# Fitting a Minibinder to an SRPBCC Domain

The starting design is a helical minibinder of 93 residues, and it lies against an SRPBCC domain-containing protein from Pelagicoccus. Its fourth helix makes most of the contact, with the third alongside. All structures and binding effects here are model predictions, so experiments might show something different.

The target sequence: MPPSIERRLYKEYEIHAAVSDVWIAWTTEDGVRSFFSETCHIGESPGDPYEIYFNMDVAEGLRGSEGCKILRKEPHRRFAFTWNAPPHLEQVRNQYTVVEIRFSPLDNEKTKMTFVHEGWGEGEQWDQAYSYFERAWFELVIPKLEKFAKGEDPWS

The starting binder: MLEKLEEHAEKIEKALRENASRDERRKLIEEAFAFLMSVKDELNVDTGILSKPFSAYLRALEEHPNNEELILFADRTFAKFFRSIVEQLKARQ

Here is the predicted structure of the unmutated complex.
């Protein structure tokens, strides 16, 4: 952990899948559709979209991570993308944060995955965004990845 | 029937461990799927959890034929969900 007073969301996981499978799950539309959301727009390279939509019944711009982009793509080692607050947090919605995911194989069927989400500002809506994503990542999204990796239904 | 499903699961898993060719993996996956569909009513097994993995497998082959890593992801995903069905049936015994 860096010697800093800046907060970050941080957690390490043992994912029961080959490193290439965990990589594909995060970095491709087919992968994201397997555990995260059925609706997404994900490009190939740094600078391309990393947009995942959670509510298609609202206007564009309010559906999920519109405007988010891939920042770093080091195959099977590091994947980073920008992330934004939920649309109702209007003061911070357009102030992007960064997610970085690091991968290393534990064996041919298990991956150490390190999740880091940082770039949080200060203020009430930043506190609300931080608390929202602590729950969203650690209690909803990544548990679905864990189920999917084991061949269990992520949506049950 | 359950022993035959176990044989299908093991063949796919072995092919993946041994880096079998794409064509061999495809043949085994399709044989396993066809067999499961032929016995699912008699075994009263819900095969719904395999629908998305099988669709992803078909999409990988049709839309991304040059992306071997995505095809392997789809093959391993099918194998895991097929194994999950076999284990559910074993738990009923």
């Amino acid at each position: 952990m860096p010697p800093s007073i800046e907060r970050r969301l941080y957690k390490e996981y043992e994912i029961h899948a080959a490193v290439s499978d965990v990589w594909i799950a995060w970095t491709t539309e087919d992968g994201v559709r397997s555990f995260f959301s059925e609706t997404c727009h994900i490009g190939e390279s740094p600078g391309d979209p990393y947009e995942i939509y959670f509510n298609m019944d609202v206007a564009e711009g309010l559906r999920g991570s519109e405007g988010c982009k891939i920042l770093r793509k080091e195959p099977h080692r590091r994947f980073a993308f920008t992330w934004n607050a939920p649309p109702h947090l209007e003061q911070v919605r357009n102030q992007y944060t960064v997610v970085e995911i690091r991968f290393s194989p534990l064996d041919n069927e298990k991956t150490k995955m390190t999740f880091v989400h940082e770039g949080w500002g200060e203020g009430e809506q930043w506190d609300q965004a931080y608390s929202y994503f602590e729950r969203a990542w650690f209690e909803l999204v990544i548990p679905k990845l864990e189920k999917f990796a084991k061949g269990e239904d992520p949506w049950s | 029937m359950l022993e035959k499903l176990e044989e299908h699961a093991e063949k796919i898993e072995k092919a993946l461990r041994e880096n079998a060719s794409r064509d061999e993996r495809r043949k085994l996956i399709e044989e396993a799927f066809a067999f499961l569909m032929s016995v699912k009513d008699e075994l009263n097994v819900d095969t719904g959890i395999l629908s998305k993995p099988f669709s992803a497998y078909l999409r990988a082959l049709e839309e991304h034929p040059n992306n071997e890593e995505l095809i392997l992801f789809a093959d391993r995903t099918f194998a895991k969900f097929f194994r999950s069905i076999v284990e559910q049936l074993k738990a009923r015994q």

On helix 4, the binder's Phe73 rests among the target's Asp21, Ile24, Ala25, Gly31 and Phe148. The binder's Glu69, Arg76 and Lys80 make polar contacts around it, and its Thr77, Phe81 and Ser84 meet the target's Phe148 to Glu152 stretch. Helix 3 reaches the target's Asp30, Glu38 and Asp153.

Each new design is compared with the best so far, the working design. Mutations are always in the binder.

## Helix 4 and its charged neighbors

Does predicted binding survive leucine 70 to valine and phenylalanine 73 to glycine intact? No, it weakens sharply, and the model cannot place the binder reliably. Leu70 only grazes the target, whereas Phe73 covers a largely nonpolar patch. Glycine removes that ring and tends to destabilize helices, making it the likelier cause.

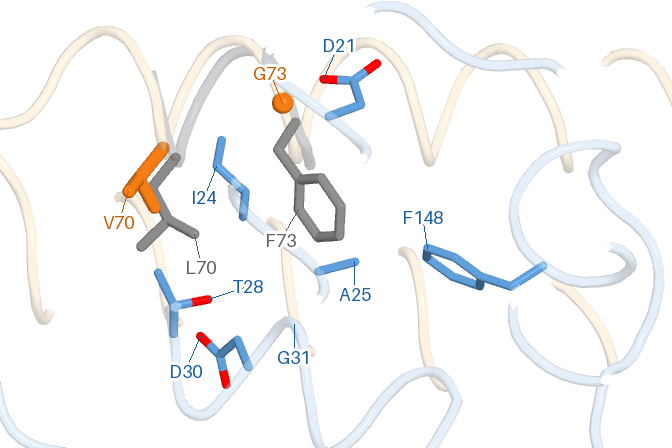
Phenylalanine 73 to glycine and leucine 70 to valine near the target's Ile24, Asp30 and Phe148, with old side chains gray, new ones orange and target residues blue. Throughout, dashed lines are the polar contacts of just the one model drawn; the text goes by what most predictions agree on, which may be fewer bonds.

Do leucine 70 to aspartate and lysine 80 to glutamine improve predicted binding? No, it gets much worse, and the binder docks differently. Lys80 had hydrogen-bonded to the target's backbone at His16 and Ala149. Now Gln80 lies by the target's Gly67, Lys69, Thr82 and Tyr96, and Asp70 pairs with its Arg72 and Arg78. A negative charge may be unwelcome at the original site, beside the target's Asp30.

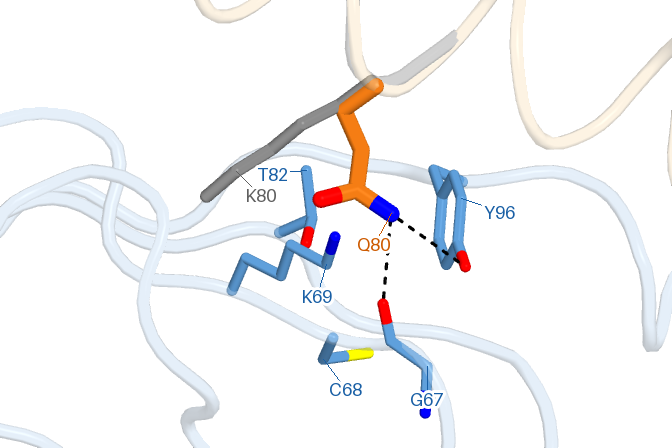
Lysine 80 to glutamine by the target's Gly67, Lys69, Thr82 and Tyr96, with the old binder laid onto the new pose.

How would the binder fare with lysine 52 to arginine, arginine 59 to glutamine and serine 84 to arginine? Likely worse than the working design. Arg52 keeps the salt bridge to the target's Glu38 and adds a hydrogen bond to its Arg33 backbone. Arg84 trades a bond to the target's Gly151 backbone for a salt bridge with Glu152. Neutral Gln59, however, gives up the salt bridge to the target's Asp30, which may outweigh those gains.

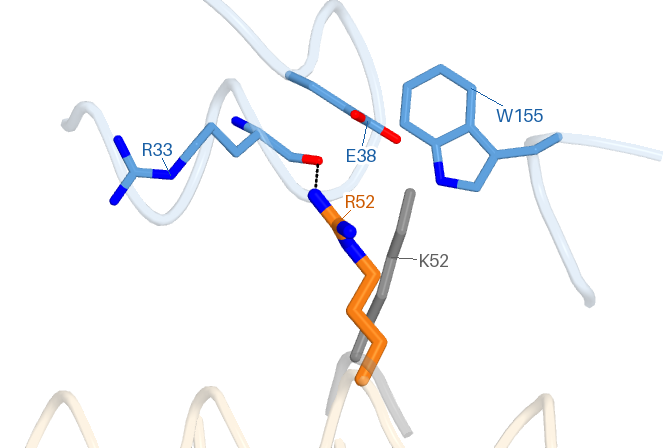
Lysine 52 to arginine beside the target's Arg33, Glu38 and Trp155.

Does modelled binding hold up under lysine 52 to histidine and glutamate 69 to asparagine? No, it falls a long way. His52 loses the salt bridge to the target's Glu38. Glu69 had packed against the target's Ser20, Ile24 and His76 and hydrogen-bonded to that histidine, but the shorter Asn69 only brushes Ile24. Both replacements seem to lack the reach.

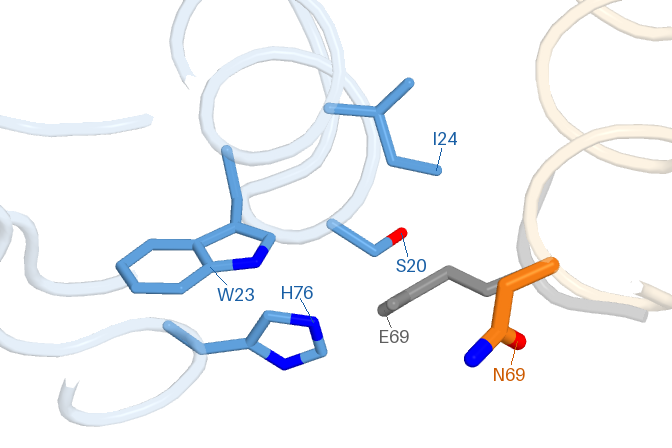
Glutamate 69 to asparagine near the target's Ser20, Ile24 and His76.

Do histidine 64 to arginine and phenylalanine 73 to tyrosine raise predicted binding? No, they lower it. Arg64 loses the histidine's faint contact with the target's Asp30. Tyr73 gains a hydrogen bond to the target's Ser34 but no longer packs against Ala25. Burying a hydroxyl there may cost more than the bond repays.

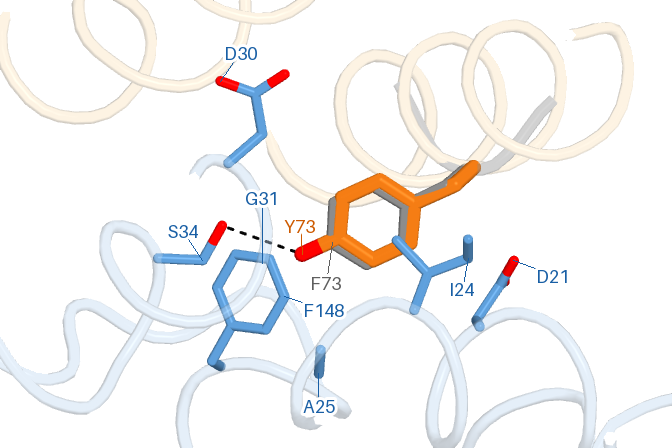
Phenylalanine 73 to tyrosine among the target's Ile24, Ala25, Ser34 and Phe148.

What if the binder carried arginine 76 to lysine and phenylalanine 81 to methionine? It would likely do far worse. Lys76 keeps the salt bridge to the target's Asp21 but loses the packing there and the hydrogen bond to Ser20. Met81 touches the same target residues as the ring did, while the binder's Ser84 lets go of the target's Gly151. Arginine's broad, flat tip may be needed to engage Ser20 and Asp21 together.

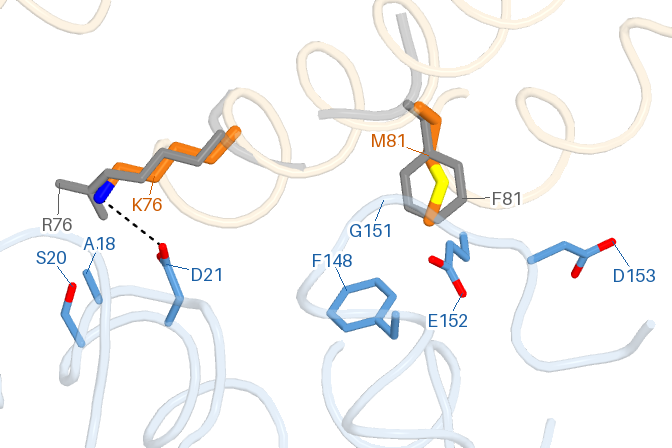
Phenylalanine 81 to methionine and arginine 76 to lysine, with the target's Ser20, Asp21, Phe148 and Glu152.

Does predicted binding withstand glutamate 69 to arginine, arginine 76 to tyrosine and phenylalanine 81 to tryptophan? No, it drops steeply, with no dependable pose. The mutations reverse the charge facing the target's His76, remove the one facing its Asp21 and add bulk near its Phe148. Any of them could be responsible.

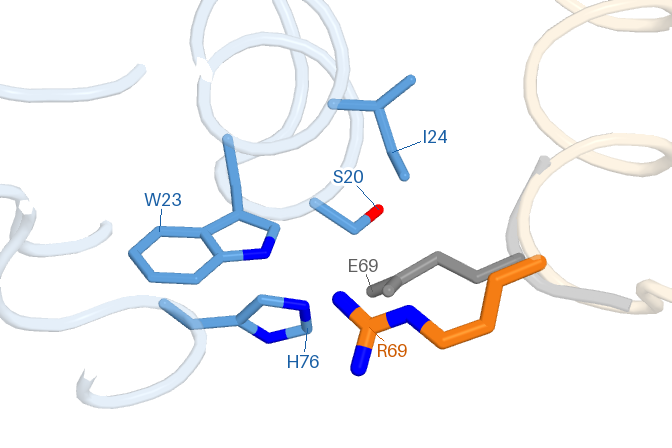
Glutamate 69 to arginine, laid onto the earlier design's pose near the target's Ser20, Ile24 and His76.

## The rim and center of the interface

Do isoleucine 49 to tyrosine, alanine 60 to isoleucine and serine 84 to asparagine strengthen predicted binding? Yes, it goes up. Tyr49 packs against the target's Asp153, as isoleucine did. Ile60 reaches the target's Asp30, where alanine had no steady contact, and Asn84 rests on the target's Gly151 in place of serine's hydrogen bond. Larger side chains may fill out the rim, though the credit cannot be divided. All three are carried into the new working design.

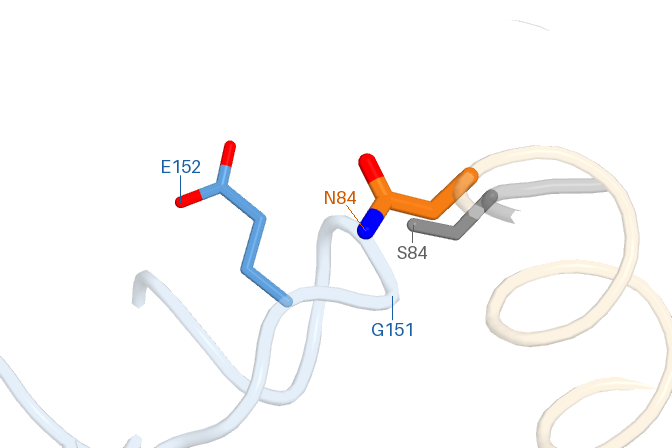
Serine 84 to asparagine beside the target's Gly151 and Glu152.

Were the binder to carry leucine 70 to isoleucine, phenylalanine 73 to leucine and asparagine 84 to phenylalanine, how would it fare? Probably far worse, and no trustworthy pose emerges. Leucine is hydrophobic, but it may not span the target patch from Ile24 to Phe148 as the ring does. A bulky Phe84 could also crowd the target's Gly151.

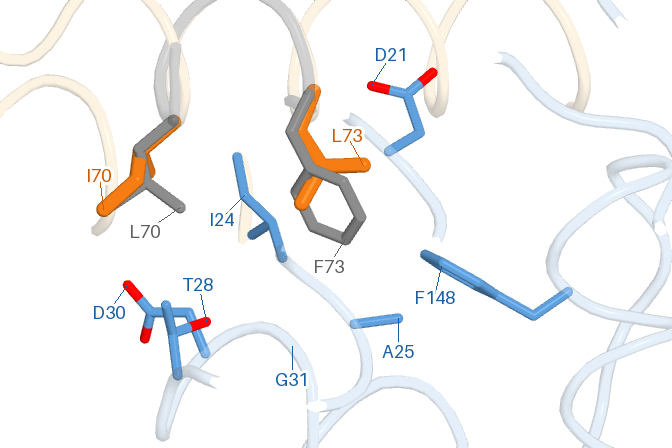
Phenylalanine 73 to leucine and leucine 70 to isoleucine near the target's Ile24, Asp30 and Phe148.

Does computed binding survive arginine 59 to lysine, glutamate 69 to methionine and asparagine 84 to glutamine? No, it weakens greatly, and the binder's placement becomes uncertain. The mutations at 59 and 84 are chemically mild. Methionine, though, has glutamate's reach without the carboxylate that bonds to the target's His76, making it a plausible cause.

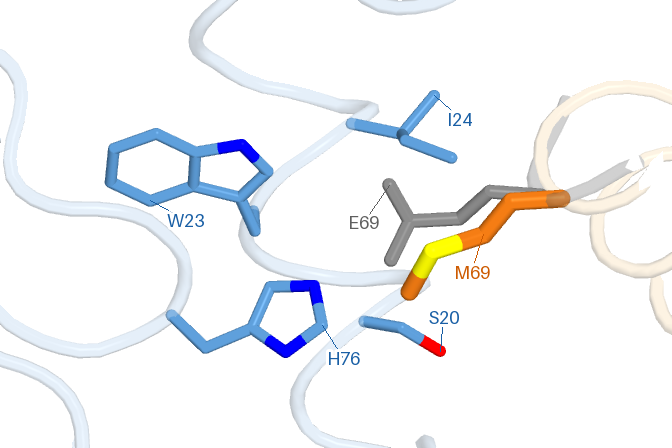
Glutamate 69 to methionine, laid onto the earlier design's pose by the target's Ser20, Ile24 and His76.

Is the binder predicted to bind better with glutamate 69 to phenylalanine and threonine 77 to isoleucine? No, it does much worse. Ile77 preserves threonine's contact with the target's Phe148. Phe69 loses the hydrogen bond to the target's His76 and hardly meets Ile24, while the binder's Phe73 slips off the target's Ala25. A ring seems a poor substitute for the flexible acid.

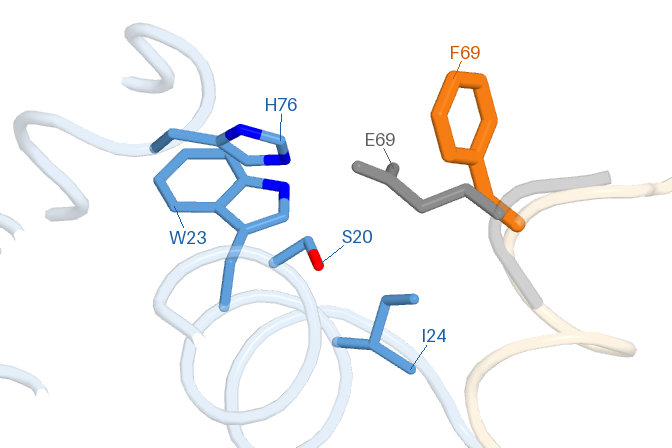
Glutamate 69 to phenylalanine near the target's Ser20, Ile24 and His76.

How would glutamate 69 to phenylalanine fare alongside asparagine 84 to threonine? Likely far below the working design, this time without a convincing pose. Thr84 may alter the contact with the target's Gly151, but Phe69 has now done badly with two different partners, which points toward the missing glutamate.

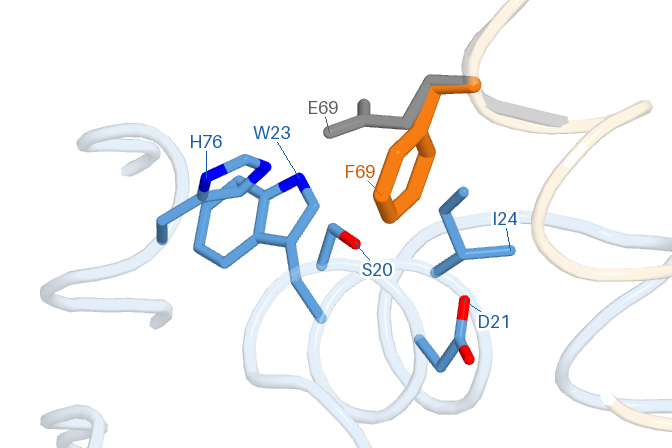
Glutamate 69 to phenylalanine, laid onto the earlier design's pose near the target's Asp21, Ile24 and His76.

## Helices 1 and 2

Does predicted binding come through glutamate 10 to lysine and glutamate 42 to alanine intact? Yes, it stays about the same. Neither position holds a steady contact with the target before or after, which probably explains why changing the charges matters so little. The working design stays as it is.

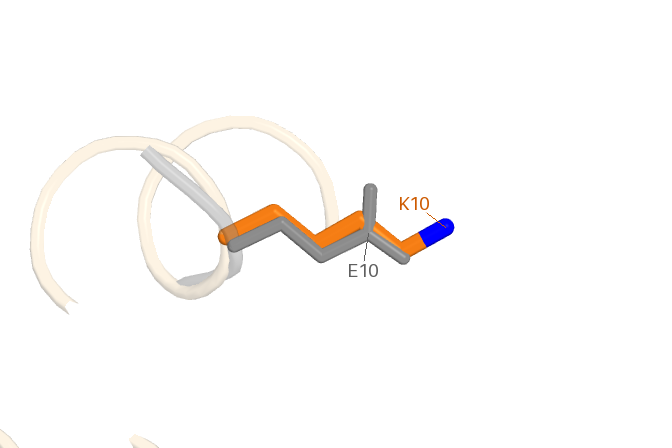
Glutamate 10 to lysine, with no target residue close enough to draw.

## The face formed by helices 3 and 4

Do leucine 70 to glutamine and phenylalanine 73 to isoleucine help predicted binding? No, it is far weaker. Gln70 makes only glancing contact, much as leucine did. Ile73 sits against the target's Ser20, Asp21 and Ile24 but abandons Ala25, Gly31 and Phe148, and the binder's Glu69 and Asn84 lose packing too. The smaller side chain appears unable to bridge the patch.

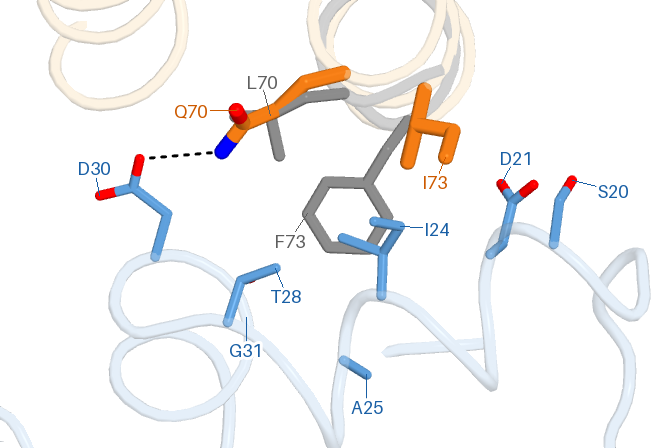
Phenylalanine 73 to isoleucine and leucine 70 to glutamine near the target's Asp21, Ile24 and Asp30.

Suppose the binder had tyrosine 49 to serine, arginine 59 to tyrosine and glutamate 69 to methionine: how would it compare? It would likely be much worse, and the model settles on no reliable pose. The mutations shrink the side chain on the target's Asp153 and remove the charges facing its Asp30 and His76, so the damage may be shared.

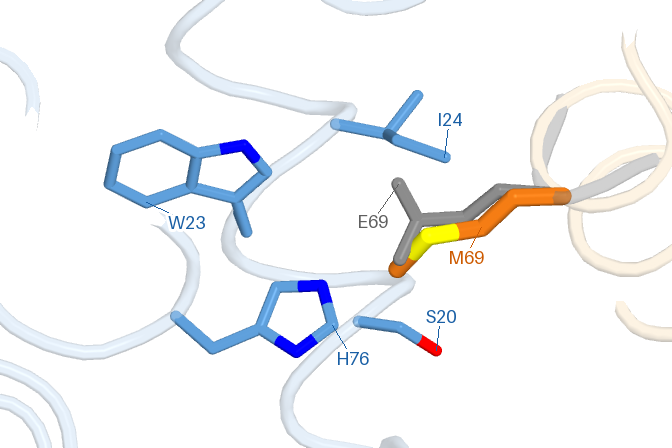
Glutamate 69 to methionine, laid onto the earlier design's pose beside the target's Ser20, Trp23, Ile24 and His76.

Does predicted binding survive proline 53 to valine and phenylalanine 81 to serine? Yes, and it improves. Val53, like the proline, makes no steady target contact. Ser81 gives up the ring's packing on the target's Phe148, Gly151 and Glu152, keeping only a light touch on Gly151.

Elsewhere, the binder's Tyr49 spreads onto the target's Glu152 and Pro154, and its His64 hydrogen-bonds to the target's Asp30, although its Lys52 loses the salt bridge to Glu38. Removing a proline may relax helix 3, or the smaller serine may make room for the tyrosine. Both mutations join the working design.

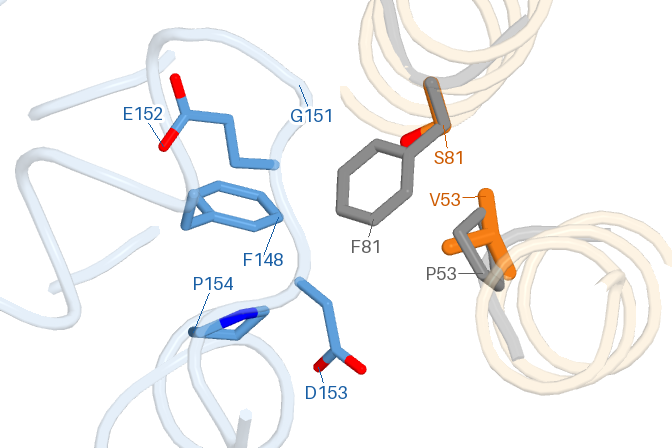
Phenylalanine 81 to serine and proline 53 to valine, with the target's Phe148 and Gly151 through Pro154.

Do tyrosine 49 to leucine, arginine 59 to lysine and glutamate 69 to asparagine give better modelled binding? No, it falls sharply, and the pose is uncertain. Leucine offers less surface to the target's Glu152 to Pro154 loop, and asparagine has already fallen short of its His76. Lysine keeps the charge facing the target's Asp30, but its own effect remains unclear.

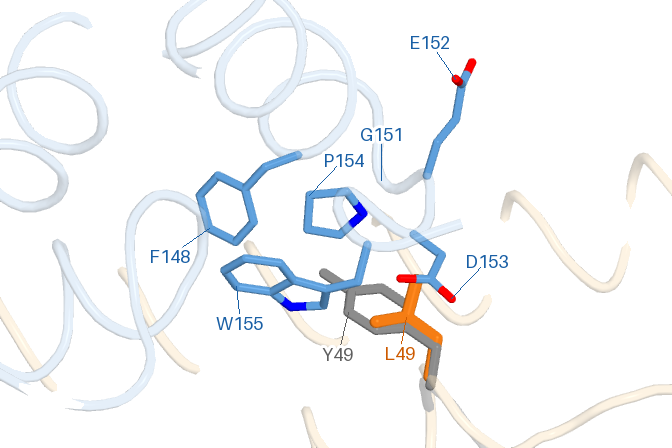
Tyrosine 49 to leucine, laid onto the earlier design's pose by the target's Glu152, Asp153 and Pro154.

How would the binder do with leucine 70 to lysine, threonine 77 to tyrosine and serine 81 to glutamine? Likely far worse than the working design. Lys70 adds a salt bridge to the target's Asp30, Tyr77 keeps the contact with its Phe148 while bonding to its Glu152 backbone, and Gln81 just skims its Gly151. The binder's Asn84 swaps packing for backbone hydrogen bonds, and its Tyr49 comes off the target's Glu152. These contacts do not readily explain so large a drop.

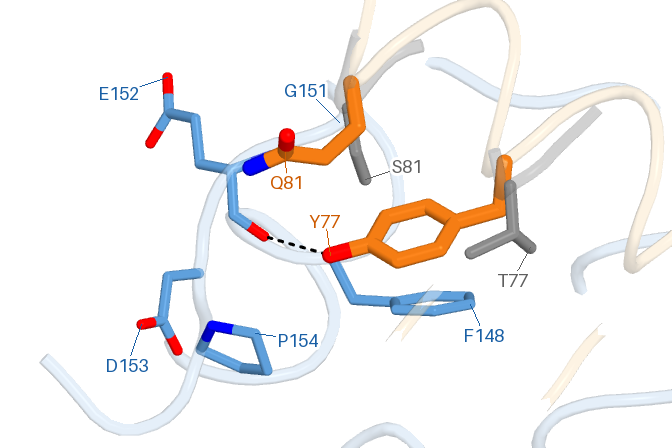
Threonine 77 to tyrosine and serine 81 to glutamine near the target's Phe148, Gly151 and Glu152.

## The whole interface

The best design overall adds Tyr49, Val53, Ile60, Ser81 and Asn84 to the starting binder. It is predicted to bind far better than the start, with a confidently modelled interface.

Its sequence: MLEKLEEHAEKIEKALRENASRDERRKLIEEAFAFLMSVKDELNVDTGYLSKVFSAYLRILEEHPNNEELILFADRTFAKSFRNIVEQLKARQ

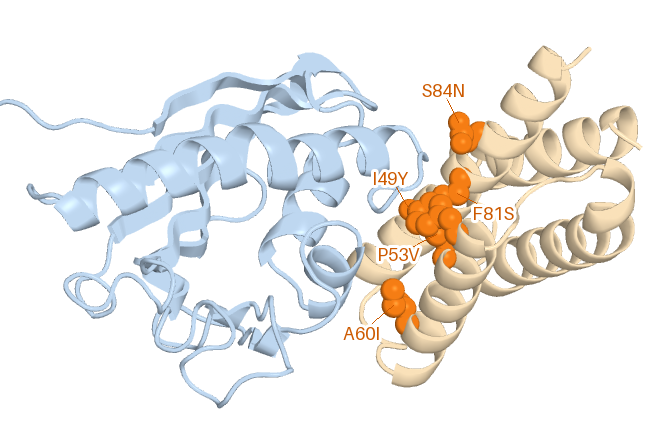
The final complex, with the target pale blue, the binder pale orange and side chains that differ from the start as orange spheres.

Because the mutations come in groups, the lessons for single positions are inferences. At the center, the predictions favor phenylalanine at binder position 73, spanning the target's Ile24, Ala25 and Phe148, and glutamate at 69, reaching its His76. Every design replacing either does worse. The predictions also favor keeping the binder's Arg76 against the target's Ser20 and Asp21, its Lys80 against the His16 and Ala149 backbone, and its Thr77 on Phe148.

Around the target's Asp30, the favored binder has arginine at 59 for the salt bridge, histidine at 64 for a hydrogen bond, and hydrophobic Ile60 and Leu70. Along the target's Gly151 to Pro154 loop, it has a broad tyrosine at 49, a small serine at 81 and asparagine at 84, with valine replacing proline at nearby position 53.

The predictions argue against shrinking the ring at 73 or adding a hydroxyl to it, dropping the acid at 69, and chasing new polar bonds at the expense of the established fit.